Interface edits in a nanobody modelled against a DUF4363 family protein

The starting design is a 125-residue nanobody that sits against a helical face of its target, a DUF4363 family protein from Bacillota. Structures and binding changes alike come from a prediction model's assessment of each variant's interface, not from measurement.

Target sequence: MKKELIAGTLLILLLAASYYNVYWLDRFVGELEDEVILSRACMEAGQFTDAEASLRRAIDRWIAADGYTHIFIRHSEIDSATDAFYDLLSDVKARDTESAVGSTEKVMAHLQGLVGMERPTLGSIF

Starting nanobody, numbered sequentially along the chain: EVQLQASGGGFVQPGGSLRLSCAASGYTVSDYATGWFRQAPGKEREFVSAIMSDTDGTTYYADSVKGRFTISRDNSKNTVYLQMNSLRAEDTATYYCAPAGRGYYQGPDGFLDYWGQGTQVTVSS

The two are predicted to dock like this:
């Protein structure tokens, strides 16, 4: 009886923690995507300083979360996403709007891959 | 369907103030980034300000408006505001609010057109 109560409590805690982790990751990735997309919008408007600032904020958030993301995500996927971020930063700093289109898509693909399921309910809300 | 209605524009003297409103329906302003953009006749659209979807509502401003404009969000009214102070003739433009987030990004093709009619701000003596 006491062991079953302890096991039930642990299961509830694990389910709650798992739910929070999925929610956190979805929100975190969405925030990164929004900043990357703002960077692209600024570049298309000719505002390269603002574009760089937005992208650097996304990169800083990505780097700051490194310890936490390694819990959920394979090391190679983290490295690939980081490389894509810096490739995009290089295009933004060079004011190369044309190359930045492709580099933005690479970053977006990596970020969406981290979520894994693309949250179909978000798509259906629109 | 998603709709953003910009309002609050008008005529104002240099040094004056205006508060623009962007009322959203079909999406939640706390869940997605929302931006203000402006376009003067014969010029390309330029970024003015954005408020991010993060919990703290991180804000960005173009260098030309820093210290003069303040973006804010009222989640209970699903509305984003742009408080414009110390207006100058160079701020004259049509102001648009638009979703700045992933829901309206079309990849290489750019963004869906949610610019709507905008609101005219004219700063002249």
């Amino acid at each position: 009886m006491k062991k079953e109560l302890i096991a039930g409590t642990l299961l509830i805690l694990l389910l709650a923690a798992s739910y929070y982790n999925v929610y956190w990751l979805d929100r975190f990735v969405g925030e990164l995507e929004d900043e990357v997309i703002l960077s692209r919008a600024c570049m298309e408007a000719g505002q390269f300083t603002d574009a760089e600032a937005s992208l650097r904020r996304a990169i800083d958030r990505w780097i700051a979360a490194d310890g936490y993301t390694h819990i959920f995500i394979r090391h190679s996927e983290i490295d690939s996403a980081t490389d894509a971020f810096y490739d995009l930063l290089s295009d933004v700093k060079a004011r190369d709007t044309e190359s930045a289109v492709g580099s933005t898509e690479k970053v977006m693909a990596h970020l969406q891959g981290l979520v894994g399921m693309e949250r179909p309910t978000l798509g259906s809300i629109f | 369907e998603v709709q953003l209605q910009a309002s609050g524009g008008g005529f104002v003297q240099p040094g004056g103030s205006l508060r623009l409103s962007c009322a959203a329906s079909g999406y939640t302003v706390s869940d997605y980034a929302t931006g203000w953009f402006r376009q003067a006749p014969g010029k390309e659209r330029e970024f003015v300000s954005a408020i991010m979807s993060d919990t703290d509502g991180t804000t960005y401003y173009a260098d030309s408006v820093k210290g003069r404009f303040t973006i804010s969000r009222d989640n209970s009214k699903n509305t984003v505001y742009l408080q414009m102070n110390s207006l100058r003739a160079e701020d004259t433009a049509t102001y648009y609010c638009a979703p700045a987030g992933r829901g309206y990004y079309q990849g290489p093709d750019g963004f869906l057109d949610y610019w709507g009619q905008g609101t005219q701000v004219t700063v002249s003596s």

Binder F47, A50 and M52 gather around target L38, while Y105 and F111 of the binder's CDR3 loop cover target I37. Polar contacts surround this hydrophobic patch: binder S53 hydrogen-bonds to target D34, binder R102 forms a salt bridge with target E33, and binder Y105 hydrogen-bonds to target R40. Each step edits the best binder so far, the incumbent, and is compared with it.

Step 1 combines D54→I in CDR2 with F111→M in CDR3. D54 grazes target E31, and F111 rests on target I37 and A41. Predicted binding is essentially unchanged, and the incumbent stays. The variant cannot be placed reliably, so contacts offer no explanation.

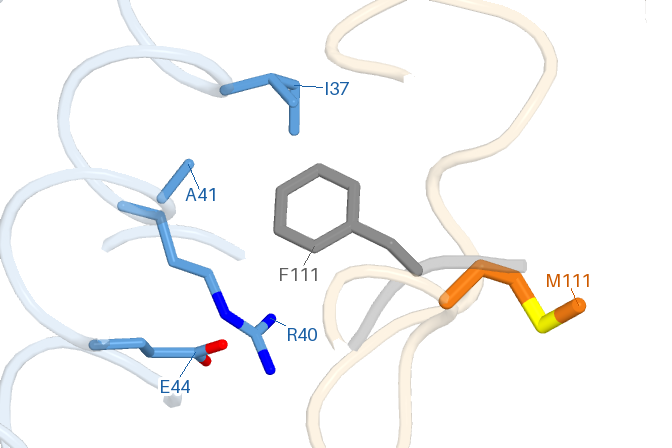
F111→M near target I37, R40, A41 and E44, with the old side chain gray, the new one orange and target residues blue. Throughout, dashed lines are the polar contacts of just the one model drawn; the text counts only contacts that most of the models share.

Step 2 makes T58→E, at a CDR2 position without steady contact, and Y105→H, where the tyrosine meets target I37, R40, T104, E105 and M108. The variant scores level with the incumbent and is not kept. H105 retains only target I37, and E58 brushes target R61. A new salt bridge from binder D56 to target R61 may offset the lost packing.

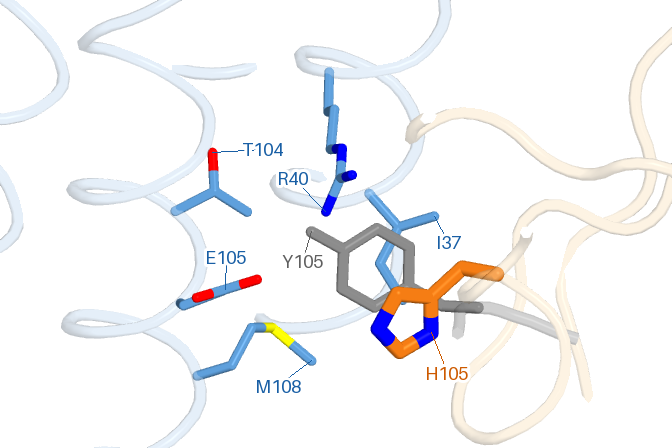
Y105→H with target I37, R40, T104, E105 and M108.

In step 3, F111→Y adds a hydroxyl to the ring lying on target I37 and A41. The edit is computed to be neutral and is set aside. Y111 only skims target I37 and R40, and binder G107 and P108 lose their backbone hydrogen bonds to that arginine. Why these losses cost so little is unclear.

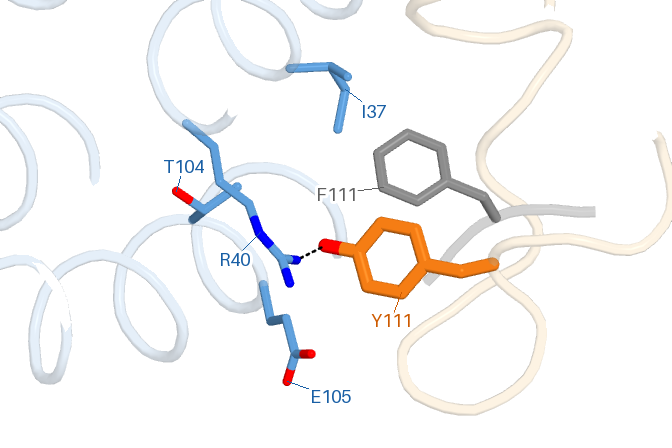
F111→Y near target I37 and R40, with the old binder laid onto the new pose.

Step 4 pairs R102→F with G110→H in CDR3. Besides its salt bridge to target E33, R102 contacts target G30 and bonds through its backbone to target D34; G110 lightly touches target R40. The pair is inferior by the score, with no dependable pose. Losing a positive charge beside acidic residues is a plausible cause, although the edits are not separated here.

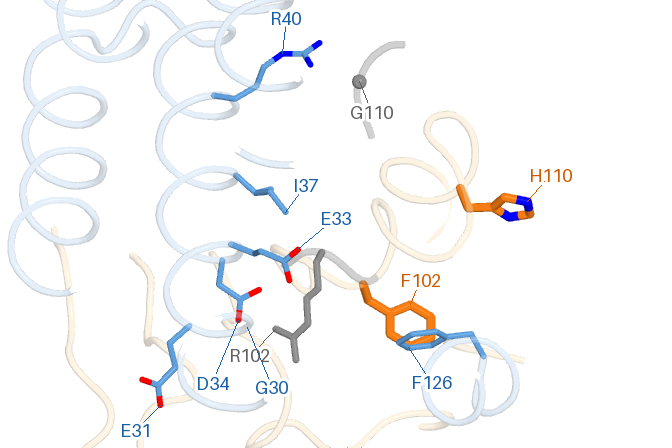
R102→F and G110→H laid onto the earlier design's pose, near target E33, D34 and R40.

Step 5 makes R102→V alone, replacing the partner of target E33 with a short, branched hydrophobic residue. Predicted binding is reduced, and the variant's placement is uncertain. The loss belongs to position 102 and suggests that arginine's charge and reach matter, since neither valine nor phenylalanine can pair with a carboxylate.

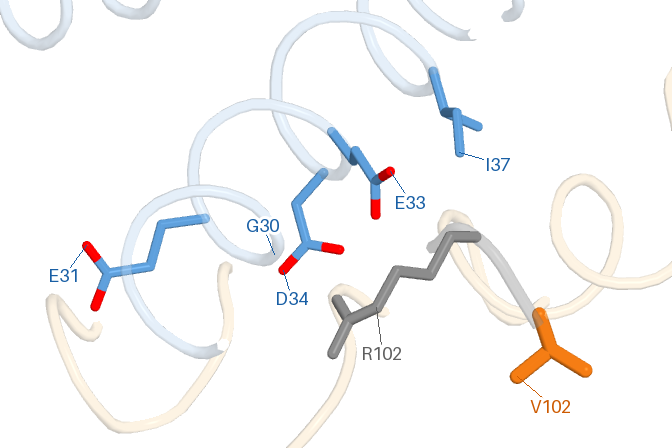
R102→V beside target G30, E33 and D34.

Step 6 introduces Y105→F and G110→D, both near target R40, which the tyrosine hydrogen-bonds to and the glycine just reaches. The combination is computed to be unfavorable and yields no trustworthy pose. The missing hydroxyl could be responsible, as could an added acid facing a largely acidic target.

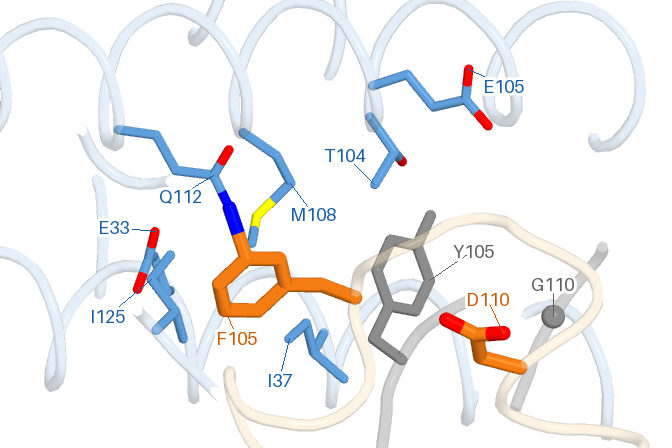
Y105→F and G110→D with target I37, T104, E105 and M108.

Step 7 adds positive charge through S53→R in CDR2 and G103→K in CDR3. S53 hydrogen-bonds to target D34, whereas G103 has no stable partner. Predicted binding is improved, and both edits enter the incumbent. R53 forms a salt bridge with target D34, lies along target G30 and E31, and hydrogen-bonds to the G30 backbone. Binder T55 also gains a hydrogen bond to target E31. Because K103 makes no steady contact, the arginine's fit to this acidic stretch is the likelier cause, though neither edit is tested alone.

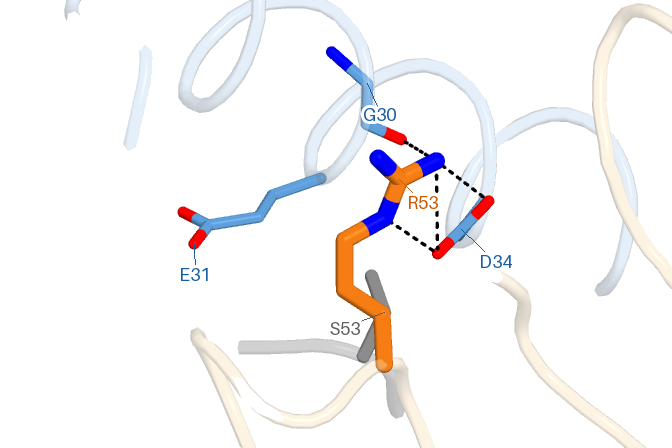
S53→R beside target G30, E31 and D34.

Step 8 applies Y105→H by itself. The tyrosine now lies against target I37, R40 and M108 and hydrogen-bonds to target R40 and E105. By the score, the variant is inferior. H105 holds no steady contact, suggesting that the smaller ring spans this site poorly. Its tolerance in step 2 may reflect the accompanying edit or the different incumbent.

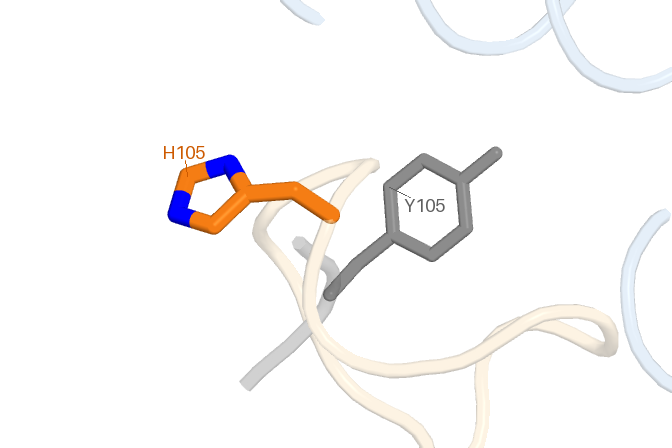
Y105→H, with the old binder laid onto the new pose.

Step 9 combines R53→H, R102→H and G107→V. The arginines pair with target D34 and E33, respectively, and the G107 backbone bonds to target R40. Predicted binding is sharply reduced, and no reliable pose emerges. Histidine is shorter and mostly uncharged at neutral pH, so both salt bridges are probably lost; valine may also strain the loop.

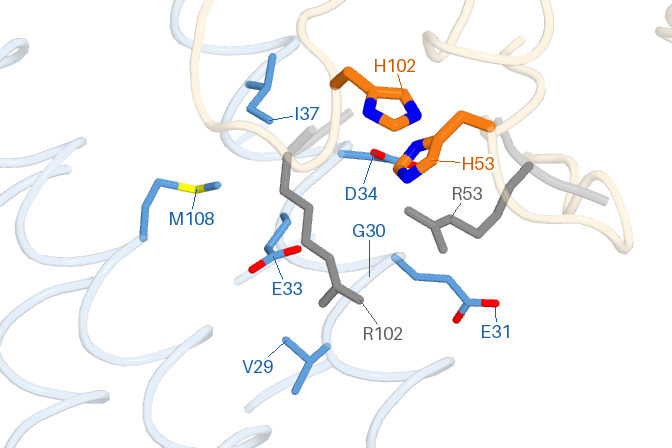
R102→H and R53→H near target G30, E31, E33 and D34.

In step 10, A100→L enlarges a CDR3 residue that only grazes target D34 and I37. The edit is computed to be favorable and is carried forward. L100 makes light contact with target I37 and L38. It may fill space over the hydrophobic patch, but such slight contacts do not fully explain the gain.

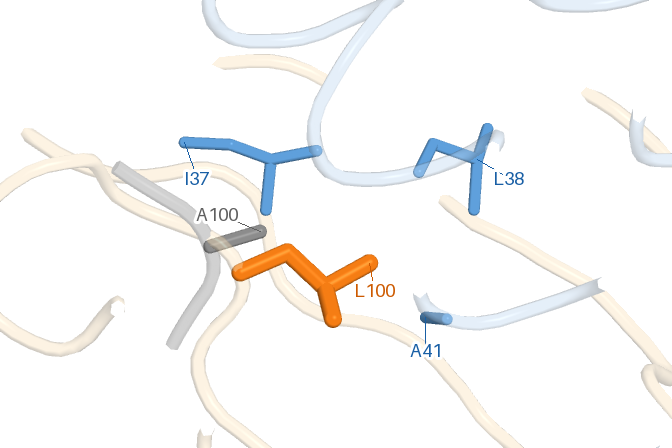
A100→L with target I37, L38 and A41.

Step 11 brings together A50→F, R53→K and D109→W. A50 in CDR2 sits on target L38, R53 engages target G30 and D34, and D109 in CDR3 lacks a steady partner. The result is inferior by the score. The pose shifts: F50 lands on target A41 and C42, binder F47 leaves target L38 and C42, and neither K53 nor W109 holds a contact. Crowding by phenylalanine and loss of arginine's hydrogen bonding are both plausible causes.

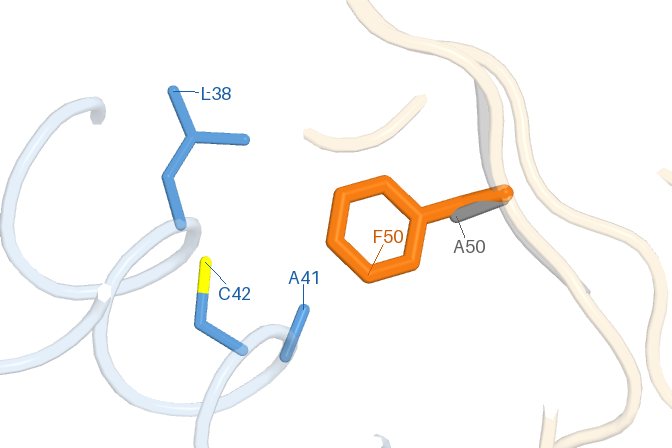
A50→F near target L38, A41 and C42, with the old binder laid onto the new pose.

Step 12 makes T58→S, P108→S and G110→N. T58 brushes target R61, P108 touches target E105 and bonds through its backbone to target R40, and G110 now has no steady contact. This variant is superior by the score and becomes the incumbent. S108 keeps the backbone bond, S58 and N110 remain peripheral, and binder Y105 gains packing against target R40. A subtle adjustment of CDR3 may be responsible, but no single edit can be credited.

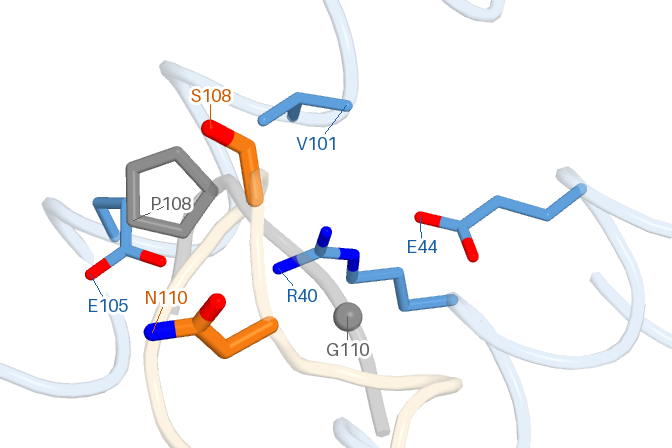
P108→S and G110→N near target R40, E44, V101 and E105.

Step 13 replaces two aromatic residues through Y105→R and F111→L. Both lie on target I37 and R40, with the tyrosine extending to target E105 and M108 and the phenylalanine to target A41 and E44. The pair is computed to be strongly unfavorable. In a shifted pose, R105 pairs with target E33 but approaches the like-charged target R119, L111 loses steady contact, and binder R53 loses its hydrogen bond to target G30. A new salt bridge apparently cannot replace the broad packing of the rings.

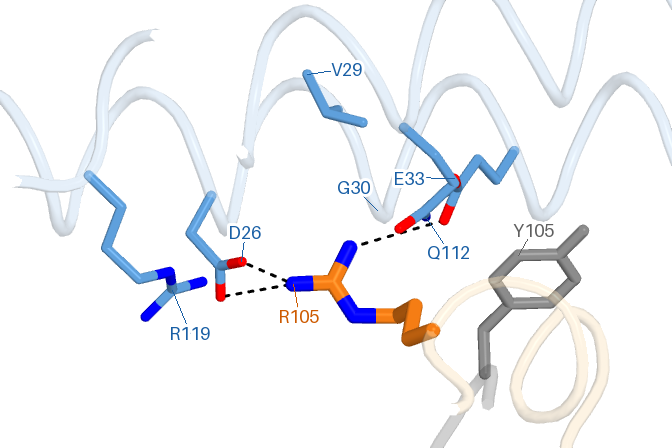
Y105→R near target E33, Q112 and R119, with the old binder laid onto the new pose.

Step 14 couples A50→L, over target L38, with R53→K, where the arginine meets target G30, E31 and D34. Predicted binding is greatly reduced, leaving no dependable pose. Lysine keeps the charge but lacks arginine's flat, multiply hydrogen-bonding tip, and leucine may be too large. As in step 11, the two explanations cannot be separated.

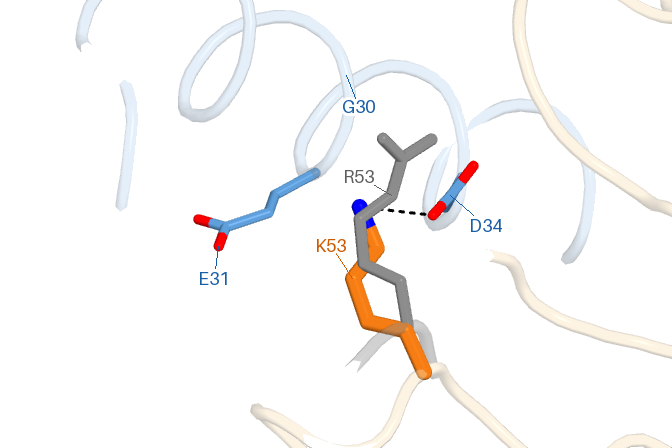
R53→K beside target G30, E31 and D34.

Step 15 alters adjacent CDR3 residues with L100→V and G101→P. L100 now rests on target I37 and L38, and G101 skims target D34 and I37. By the score, the variant is far inferior. V100 contacts target D34 and I37 but not L38, P101 grazes target I37, and binder R102 loses a hydrogen bond to target Q112. Valine's shorter reach may matter, as may proline's rigid backbone, which cannot donate a hydrogen bond.

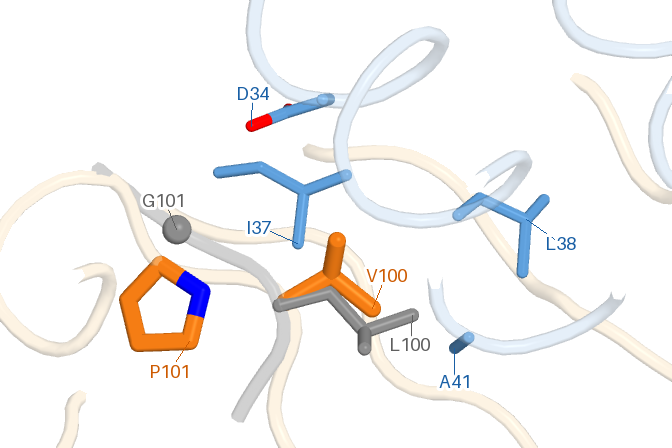
L100→V and G101→P with target D34, I37, L38 and A41.

Step 16 makes A33→S in CDR1 and A50→V in CDR2, whose alanines touch target D34 and L38, respectively. Predicted binding is improved, and both edits are kept. S33 adds a hydrogen bond to target D34, while V50 stays on target L38. Nearby, binder M52 gains contact with target E35 and binder D54 with target E31 and R61, though binder T55 loses its bond to target E31. A hydroxyl for the acid and modest bulk for the leucine may each contribute.

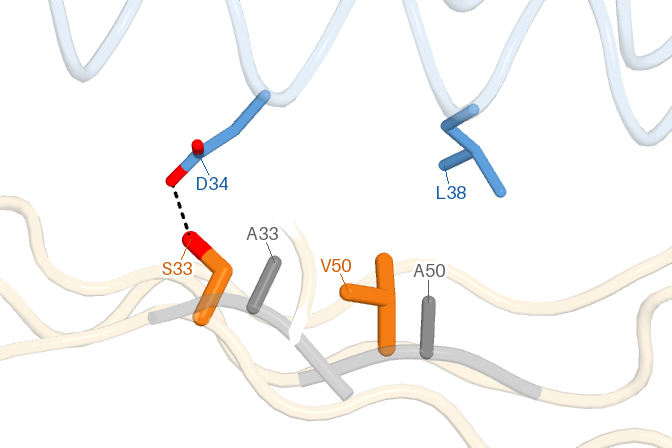
A33→S and A50→V beside target D34 and L38.

Step 17 combines M52→R in CDR2 with Y105→I. M52 lies against target E35, and Y105 spans target I37, R40, E105 and M108. The edits are computed to be highly unfavorable, and the binder cannot be placed with confidence. Loss of the tyrosine's ring and hydroxyl would fit most earlier results, although a poorly accommodated arginine remains possible.

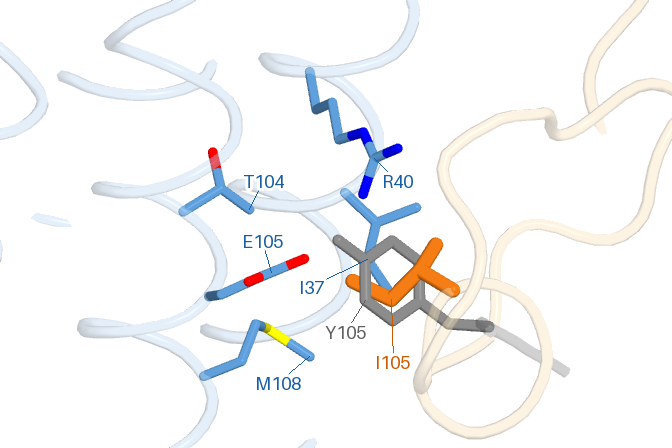
Y105→I with target I37, R40, T104, E105 and M108.

The best design overall is the incumbent from step 16, carrying A33→S, A50→V, S53→R, T58→S, A100→L, G103→K, P108→S and G110→N. It is far superior to the start by the score, and its interface is predicted with confidence.

Final sequence: EVQLQASGGGFVQPGGSLRLSCAASGYTVSDYSTGWFRQAPGKEREFVSVIMRDTDGSTYYADSVKGRFTISRDNSKNTVYLQMNSLRAEDTATYYCAPLGRKYYQGSDNFLDYWGQGTQVTVSS

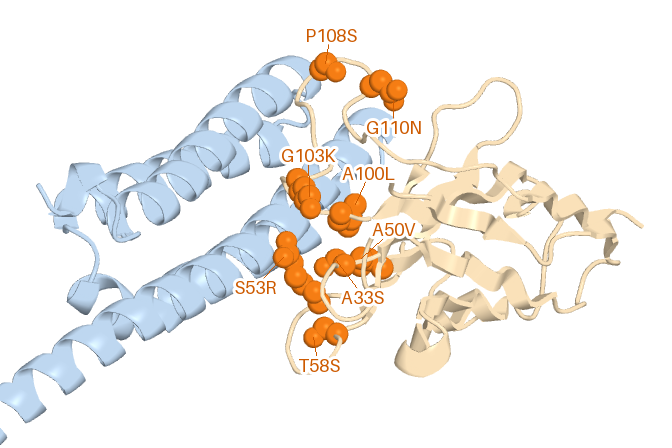
The final complex, with the target pale blue, the binder pale orange and side chains that differ from the start as orange spheres.

The predictions favor a binder that meets the target's acidic stretch with arginines and hydrogen-bond donors. Binder R53 and R102 pair with target D34 and E33, while binder S33 and the G101 backbone also bond to target D34. Beside this, the target's I37, L38 and A41 suit hydrophobic cover from binder F37, F47, V50 and F111, and leucine is preferred to alanine at binder position 100. Tyrosine at binder position 105 supplies both broad packing and hydrogen bonds to target R40 and E105.

The predictions argue against replacing binder R102 or Y105. Variants with lysine or histidine at binder position 53, leucine or phenylalanine at 50, or proline at 101 also fare poorly, although each carries other edits that may share the blame. Overall, they favor keeping the arginines and aromatic rings in place and adding modest packing and hydrogen bonds around them.